# A nanobody against a bacterial DeoR-type helix-turn-helix protein

This site on a bacterial HTH deoR-type domain-containing protein poses a mixed chemical problem. A helix presents hydrophobic side chains among glutamates and lysines, and a loop beside it exposes backbone polar groups. A nanobody has to cover the hydrophobic surface without stranding the charges around it. All structures and binding outcomes here are computational estimates, and none has been measured.

Target: MRDSVGKQISVSERQIKLIEKLKEIGEISVPDARQVLPMVSDDTILRDFNDLVEKKIIKKKGHTKGARYILK

Starting nanobody: QVQLVESGGGLVQAGGSLRLSCTASGRTDSTFMMAWFRQAPGKERDRVSAIFDDPNIIWYHDSVKGRFTISRDNAKNTVYLQMNSLKPEDTAVYYCAARLNLPRAPTASAYYWGQGTQVTVSS

The predicted pose of the binder on its target:
Amino acid sequence: MRDSVGKQISVSERQIKLIEKLKEIGEISVPDARQVLPMVSDDTILRDFNDLVEKKIIKKKGHTKGARYILK
Amino acid sequence: QVQLVESGGGLVQAGGSLRLSCTASGRTDSTFMMAWFRQAPGKERDRVSAIFDDPNIIWYHDSVKGRFTISRDNAKNTVYLQMNSLKPEDTAVYYCAARLNLPRAPTASAYYWGQGTQVTVSS
Repeated sequence: MRDSVGKQISVSERQIKLIEKLKEIGEISVPDARQVLPMVSDDTILRDFNDLVEKKIIKKKGHTKGARYILK
Repeated sequence: QVQLVESGGGLVQAGGSLRLSCTASGRTDSTFMMAWFRQAPGKERDRVSAIFDDPNIIWYHDSVKGRFTISRDNAKNTVYLQMNSLKPEDTAVYYCAARLNLPRAPTASAYYWGQGTQVTVSS
């Protein structure tokens, strides 16, 4: 019986690095993400962010190209 | 500074179980993530599992999902790795690691590592 964690959130190793950076600097943008994922495209980074938003781990601040993300 | 001390390693038969512990001391109030890594001879050190403070995020490498469980006792500043259904491929030195949230301290963003504890799974 697993009751130490009632629900396991599935994220990728890229997303762990994004969350680590977010915790370090308080809010994260695509340029910030490129610093920790330098070989990853902006589209992949945005997809990773959107997945984290859908999972309610982070939330998006602002709109369009200047969006920043914070822990929910 | 954070000091990490692992325990619970040892020799176990395949199919068996071990529970690793990692106790943190020092600047533990700044720790936002703790993780287990492992390194087998001739291989790179790989992240096995991670646990975050808030939100309560837990991550597992695909090779250990369903077999390993990470948990935390915040009152004791201790993170556990329950390893069930162990395989010879799990043989490695297991390291506890921590990340601290210390603004304006570049080295504080790096991993802090324990000394490692050997896990050997015999067939």

Numbering runs sequentially along each chain, without an antibody scheme. At the start, binder F32 and F52 lie against the target helix, while binder R47 forms salt bridges with target E13 and E20, and binder R99 with target E20 and E24. Each mutant is made from and compared with the best design so far, the incumbent.

## CDR2 and the edge of the helix

For P55→Q/I58→M, the predicted effect is negative. In the incumbent, binder P55 rests against target I57 and L71, and binder I58 grazes target Q8 and I9. The mutant cannot be placed reliably on the target. Both new side chains are more flexible, but their contributions cannot be separated.

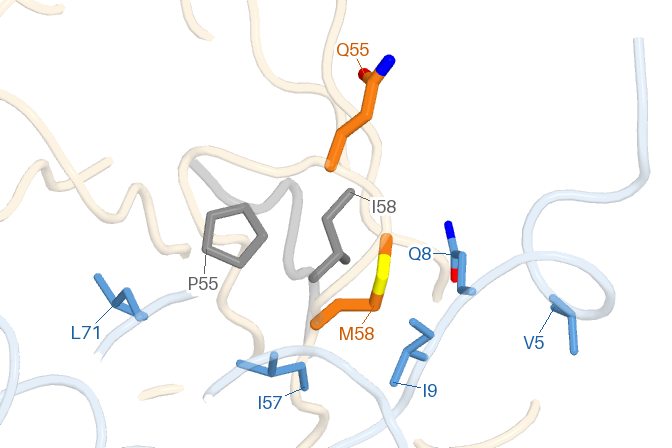
Binder P55→Q/I58→M near target Q8, I9, I57 and L71, with old side chains gray, new ones orange and target residues blue. Here and below, any dashes link polar atoms that lie close in one sampled model; only those that persist from model to model count as bonds in the text.

Y111→H has a roughly neutral predicted effect. The binder's tyrosine hydrogen-bonds to target E20, whereas histidine keeps no consistent contact. That bond appears dispensable, perhaps because binder arginines already pair with E20.

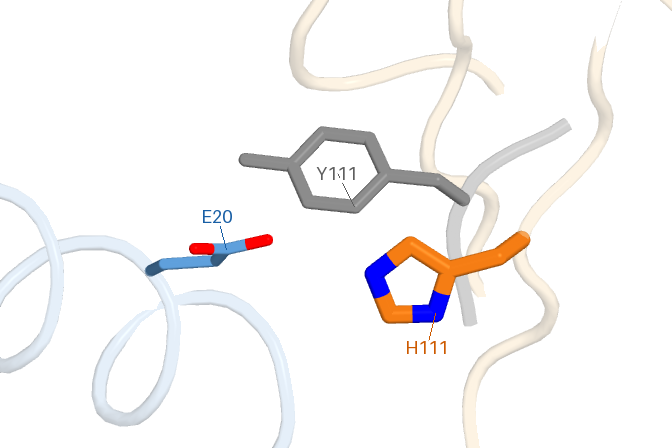
Binder Y111→H beside target E20.

With I58→K, the predicted effect is negative. The isoleucine's light contact with target Q8 and I9 gives way to an uncertain binding mode. Since this substitution stands alone, position 58 evidently matters more than its contacts suggest, possibly because a branched hydrophobic residue supports the local backbone shape.

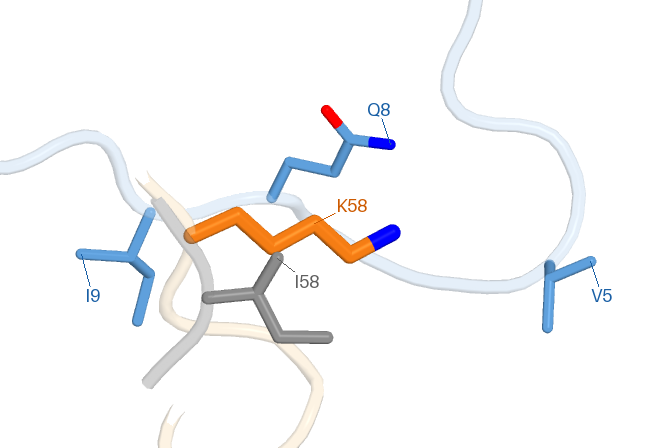
Binder I58→K near target V5, Q8 and I9.

The predicted effect of I57→L/Y111→L is about neutral. Binder L57 preserves the contact with target I57 and also reaches target I9, a natural fit for another aliphatic residue. Binder L111 loses the hydrogen bond to target E20, again without evident cost. The starting design remains the incumbent.

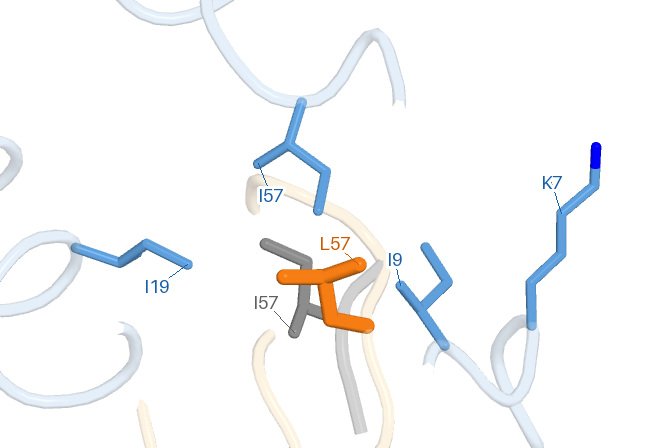
Binder I57→L among target K7, I9, I19 and I57.

F32→M/D54→G/I57→V/Y111→V has a strongly negative predicted effect. In the incumbent, binder F32 lies against target E20 and K23, D54 skims target K23 and L71, I57 meets target I57, and Y111 bonds to target E20. No dependable complex emerges for the mutant. Smaller side chains and a flexible glycine may together loosen the fit.

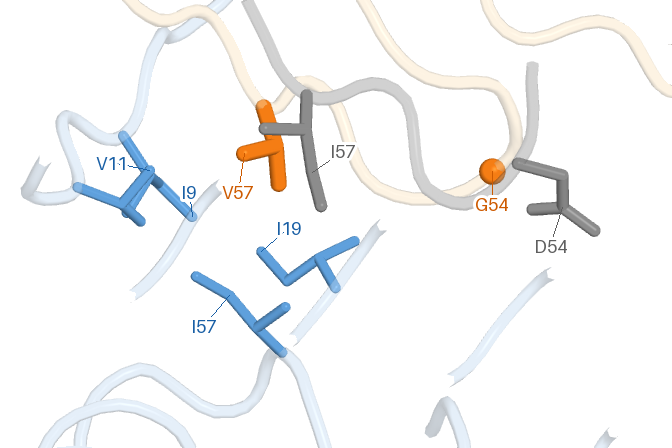
Binder I57→V and D54→G near target I9, V11, I19 and I57.

For W59→A, the predicted effect is positive. The tryptophan contacts target V11 and I16 and hydrogen-bonds to the V11 backbone. Alanine gives up the bond but still touches both residues, and the nanobody shifts. Binder R47 gains packing against target E13 and I16, and binder N56 against target Q8, while binder F32 and F52 leave target E20. The bulky ring probably prevented a better seating. This mutant becomes the incumbent.

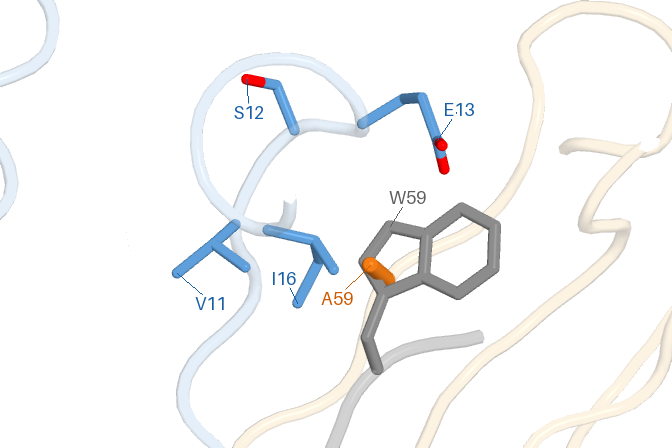
Binder W59→A beside target V11, S12, E13 and I16.

## CDR3 and the end of the helix

A105→R leaves predicted binding essentially unchanged. The alanine only brushes target E24, and arginine finds no lasting partner despite the nearby acid. Binder I57 gains contact with target I19, while binder R104 loses hydrogen bonds to the backbone of target E24 and I25.

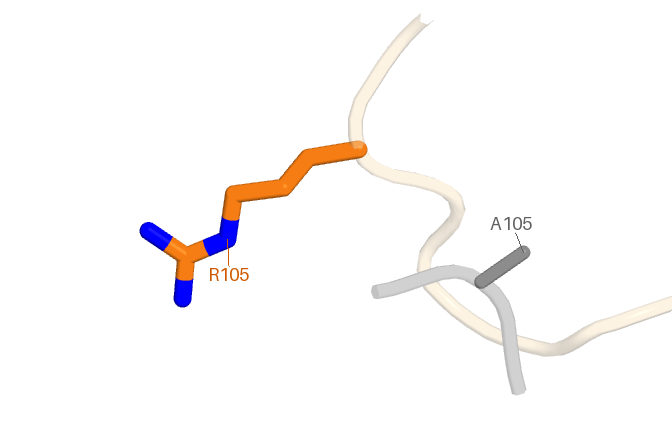
Binder A105→R, with the old binder laid onto the new pose and no target residue close enough to draw.

The predicted effect is also near neutral for F32→L/A59→G/P103→L/P106→G. Leucine keeps the contact with target K23, glycine 59 retains little of the packing on target V11 and I16, and both prolines' faint contacts disappear. In a shifted pose, binder D53 pairs with target K23 and binder R99 with target E24. These salt bridges may offset the losses, which include the binder's N56 packing and R104 hydrogen bonds.

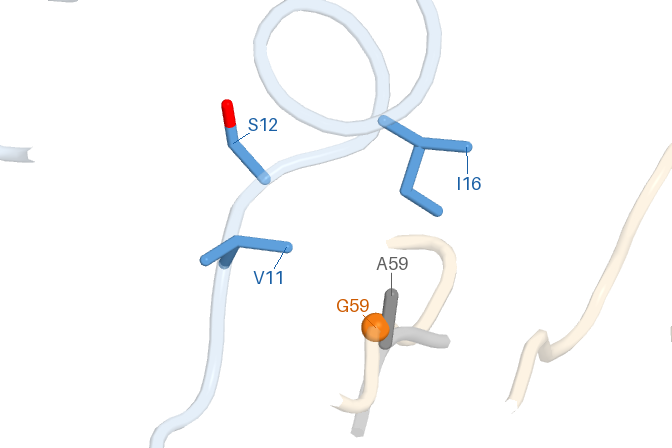
Binder A59→G beside target V11, S12 and I16.

N101→D makes little predicted difference. A hydrogen bond to target K23 becomes a salt bridge, and binder R99 pairs with target E24, but binder R104 again loses its bonds to the target backbone. The charges are complementary, yet the gains and losses seem to cancel. The W59→A design stays the incumbent.

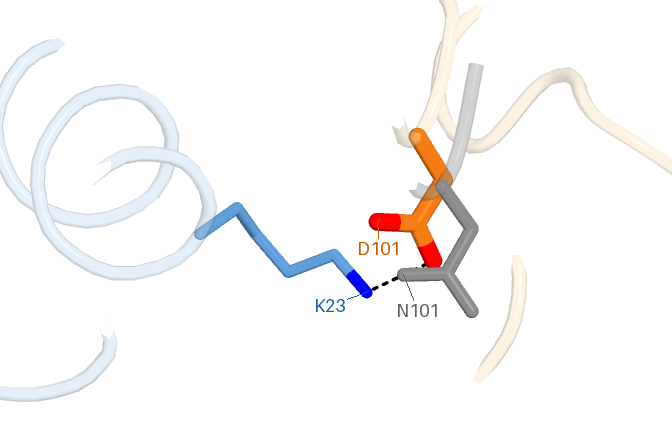
Binder N101→D beside target K23.

F52→V/N101→R/R104→E/P106→R has a positive predicted effect. Valine retains little of the phenylalanine's packing on target I16 and I19. Binder positions 101 and 104 lose their hydrogen bonds, and R106, like the proline, only grazes target E24. Binder I57 gains contact with target I16 and I19, while binder R47 loses packing on target E13 and I16. The smaller residue at 52 may make room for binder I57, but the contacts do not clearly explain the gain. All four substitutions are carried forward.

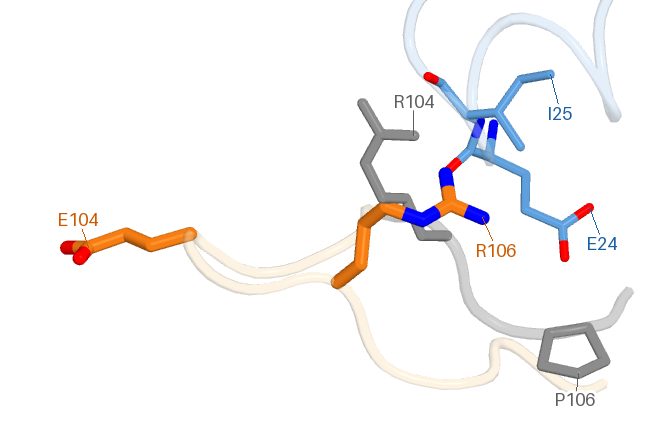
Binder R104→E and P106→R near target E24 and I25, with the old binder laid onto the new pose.

## The target loop and the helix face

For N56→R/I58→R, the predicted effect is strongly negative. In the incumbent, both binder residues contact target Q8, and N56 hydrogen-bonds to the backbone of target G6. Their main chains also pair with the target's, N56 with I9 and I58 with I9 and V11, much like neighboring β-strands. The mutant has no reliable pose. Long, charged side chains plausibly disturb this close pairing.

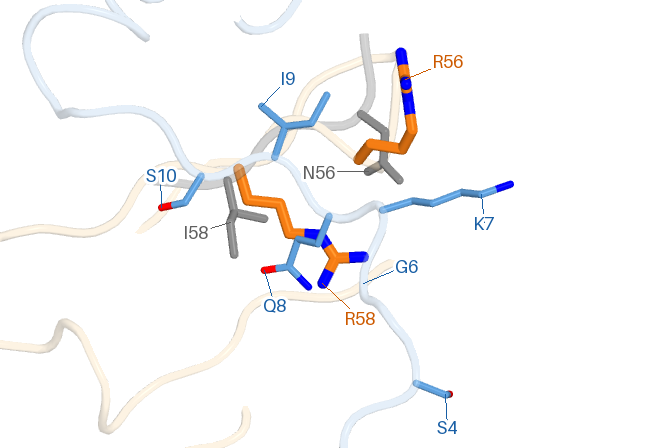
Binder N56→R/I58→R along target S4 and G6 through S10.

M33→R/A59→L likewise has a large negative predicted effect. Binder M33 lies against target E20, and A59 against target V11 and I16, but the mutant's placement is uncertain. Leucine may crowd the space that alanine fits, and arginine may be hard to accommodate even near an acid. Neither is tested alone.

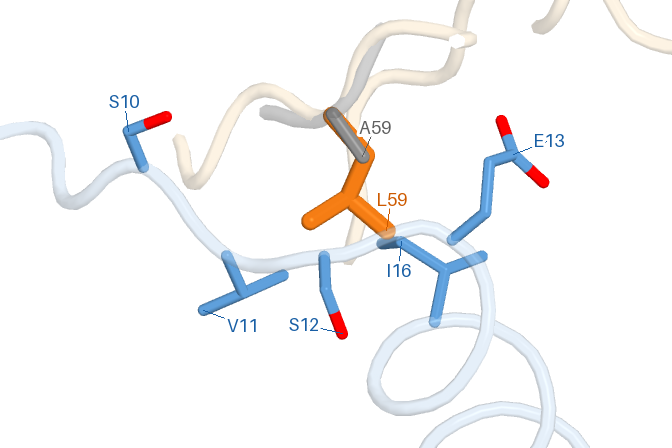
Binder A59→L near target V11, S12, E13 and I16, with the mutant laid onto the earlier design's pose.

With A59→W/L102→G, the predicted effect is negative. The restored tryptophan contacts target E13 and I16 instead of V11 and I16. Despite some new contacts elsewhere, binder R47 loses its salt bridge to target E13, and binder I57 leaves target I16. Position 102 has no stable contact in either form. Bulk at 59 is the likelier cause, given the earlier W59→A result, although glycine could also loosen CDR3.

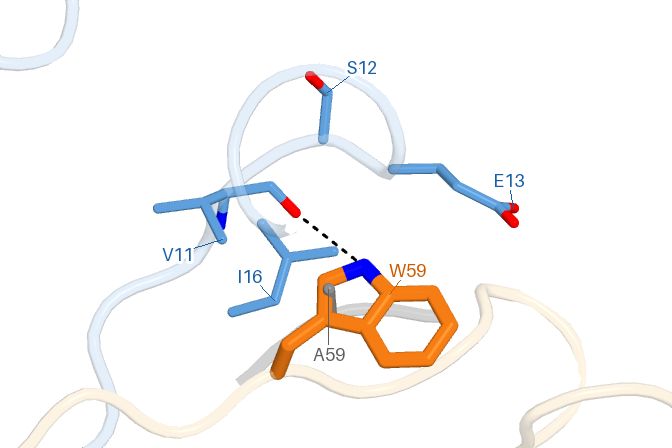
Binder A59→W beside target V11, S12, E13 and I16.

## CDR1 and the charged patch

The predicted effect of F32→N/M34→Y is negative. Asparagine still touches target K23, neither residue at 34 engages the target consistently, and binder P55 gains contact with target I19. These contacts do not account for the decline. Reduced hydrophobic cover at 32 or strain within the nanobody at 34 could contribute.

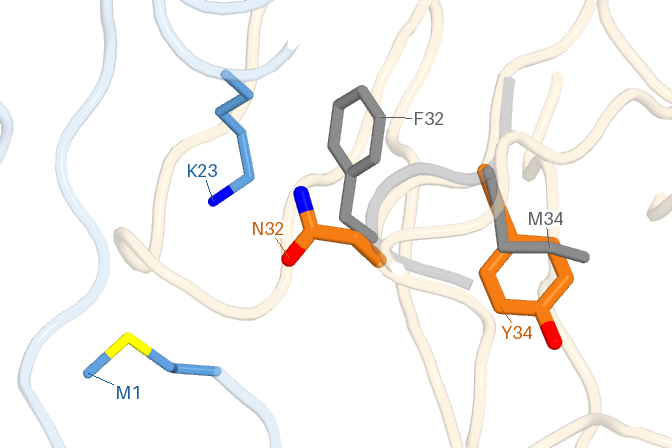
Binder F32→N/M34→Y, shown with target M1 and K23.

F32→L/D54→V/R99→T/L102→T gives a strongly negative predicted effect. In the incumbent, binder F32 contacts target K23, the D54 backbone hydrogen-bonds to that lysine, R99 pairs with target E20, and L102 makes no regular contact. The mutant yields no trustworthy complex. Threonine cannot replace arginine's reach or charge, making R99→T a reasonable suspect, though it is not isolated.

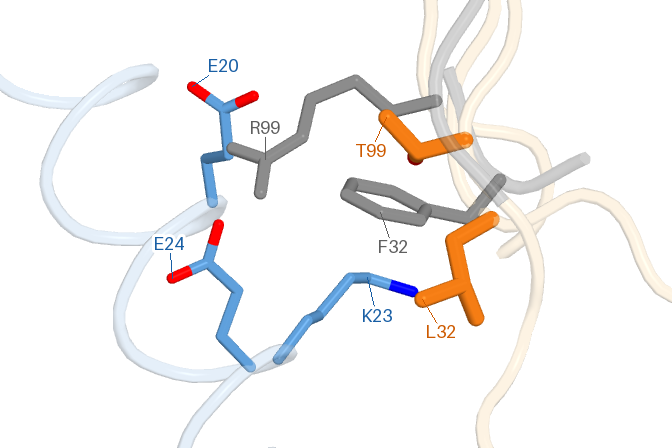
Binder R99→T and F32→L near target E20, K23 and E24.

## CDR2 along the target's loops

For N56→M/R106→H, the predicted effect is negative. Methionine touches target S4 and Q8 and keeps the main-chain pairing with target I9, but loses asparagine's hydrogen bond to target G6. Position 106 remains marginal at target E24. Although the binder gains contacts with target E20 and K23, its P55 leaves target I57 and L71, and its I57 leaves target I16.

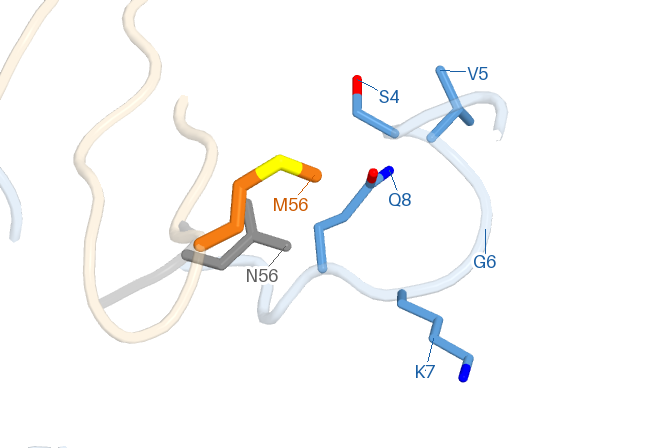
Binder N56→M beside target S4 through Q8.

N56→L on its own has a negative predicted effect. Leucine merely brushes target S4, losing the G6 hydrogen bond, the Q8 packing and the I9 pairing. The binder's neighboring residues 55, 57 and 58 each lose a contact too, despite gains at target K23 and E24. Together with the methionine and arginine mutants, this suggests that a compact polar side chain helps hold this segment against the target backbone.

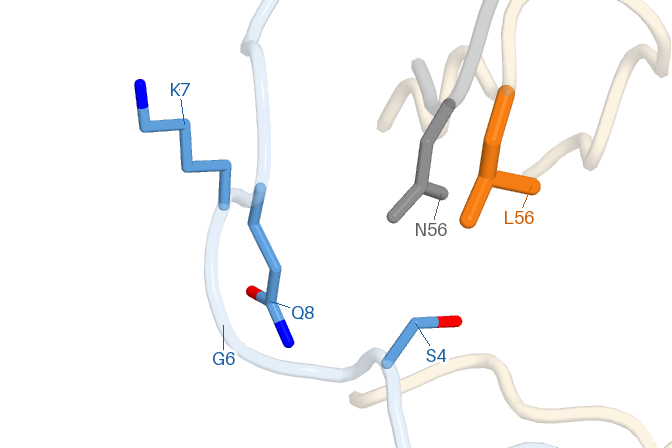
Binder N56→L near target S4, G6, K7 and Q8.

The predicted effect is negative for D54→V/I57→L/I58→A/R106→Y. The backbone hydrogen bonds at binder 54 and 58 survive, but L57 loses target I9, A58 loses target S10, and Y106 drops the faint contact with target E24. Binder F32 reaches target E20, while binder R47 and Y111 lose their polar bonds to it. Thinner packing and poorer charge pairing may both contribute, so preserving the backbone bonds appears insufficient.

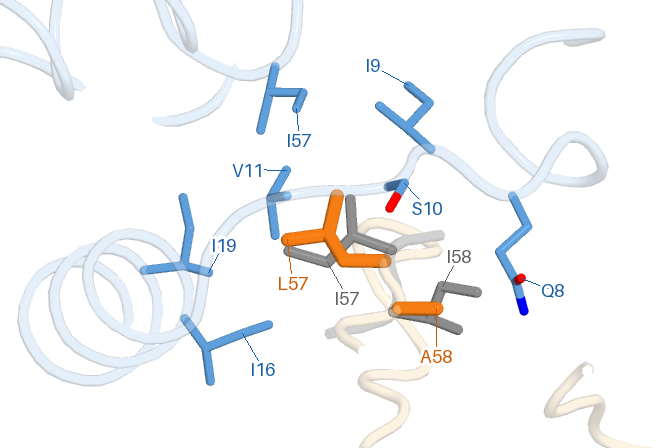
Binder I57→L and I58→A near target Q8 through V11, I16, I19 and I57.

P55→R/R101→D has a strongly positive predicted effect. Binder R55 exchanges proline's packing on target I57 and L71 for a hydrogen bond to the backbone of target K56. Binder D101 packs against target K23 and forms a salt bridge, where arginine had no steady partner and carried the same charge as the lysine. Binder F32, R47 and A59 gain contacts with target I19, I16 and S12, respectively. Binder I57 leaves target I16 and I19, and binder D54 loses its bond to target K23. Aspartate at 101 was neutral against asparagine earlier, so the gain may reflect removal of the arginine, the new R55 bond, or both. This mutant becomes the incumbent.

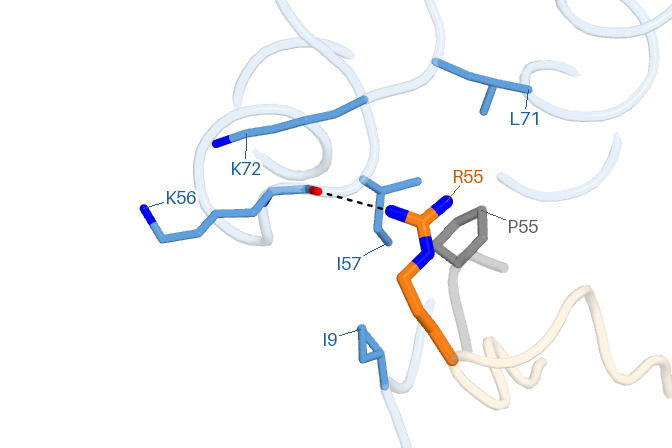
Binder P55→R near target K56, I57, L71 and K72, with the old binder laid onto the new pose.

## What the target wants

The best design carries F52→V/P55→R/W59→A/N101→D/R104→E/P106→R. It has a confidently modelled interface and is predicted to bind far better than the start.

Final nanobody: QVQLVESGGGLVQAGGSLRLSCTASGRTDSTFMMAWFRQAPGKERDRVSAIVDDRNIIAYHDSVKGRFTISRDNAKNTVYLQMNSLKPEDTAVYYCAARLDLPEARTASAYYWGQGTQVTVSS

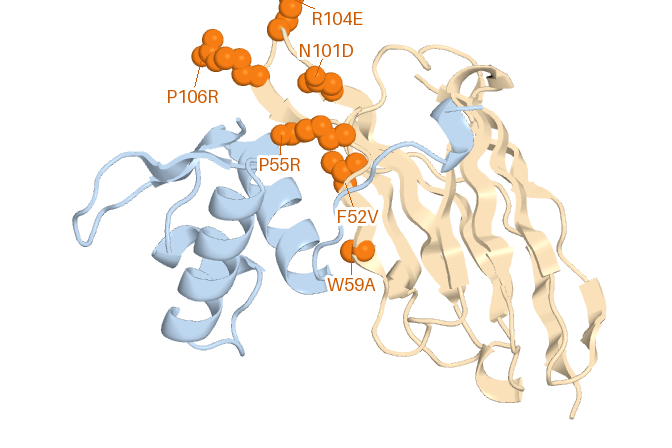
The whole final complex, with the target pale blue, the binder pale orange and side chains that differ from the start as orange spheres.

The predictions favor a CDR2 that lies closely along the target loop, pairing its backbone with target I9 and V11. They favor a compact polar asparagine at binder 56, an aliphatic residue at 57, isoleucine at 58 and a small alanine at 59 against target V11 and I16. Long charged residues at 58, hydrophobic replacements at 56 and bulk at 59 are best avoided.

Along the helix, the favored design places hydrophobic binder F32 over target I19 and K23 and matches the charges: binder R47 with target E13 and E20, binder R99 with target E20 and E24, and binder D101 with target K23. Binder R55 adds a bond to the target K56 backbone, though its benefit is seen only together with D101. The binder's Y111 hydrogen bond appears optional, and residues 103 to 106 tolerate varied side chains. Overall, the predictions favor keeping the arginines that face the target's glutamates and leaving CDR2 room to sit close.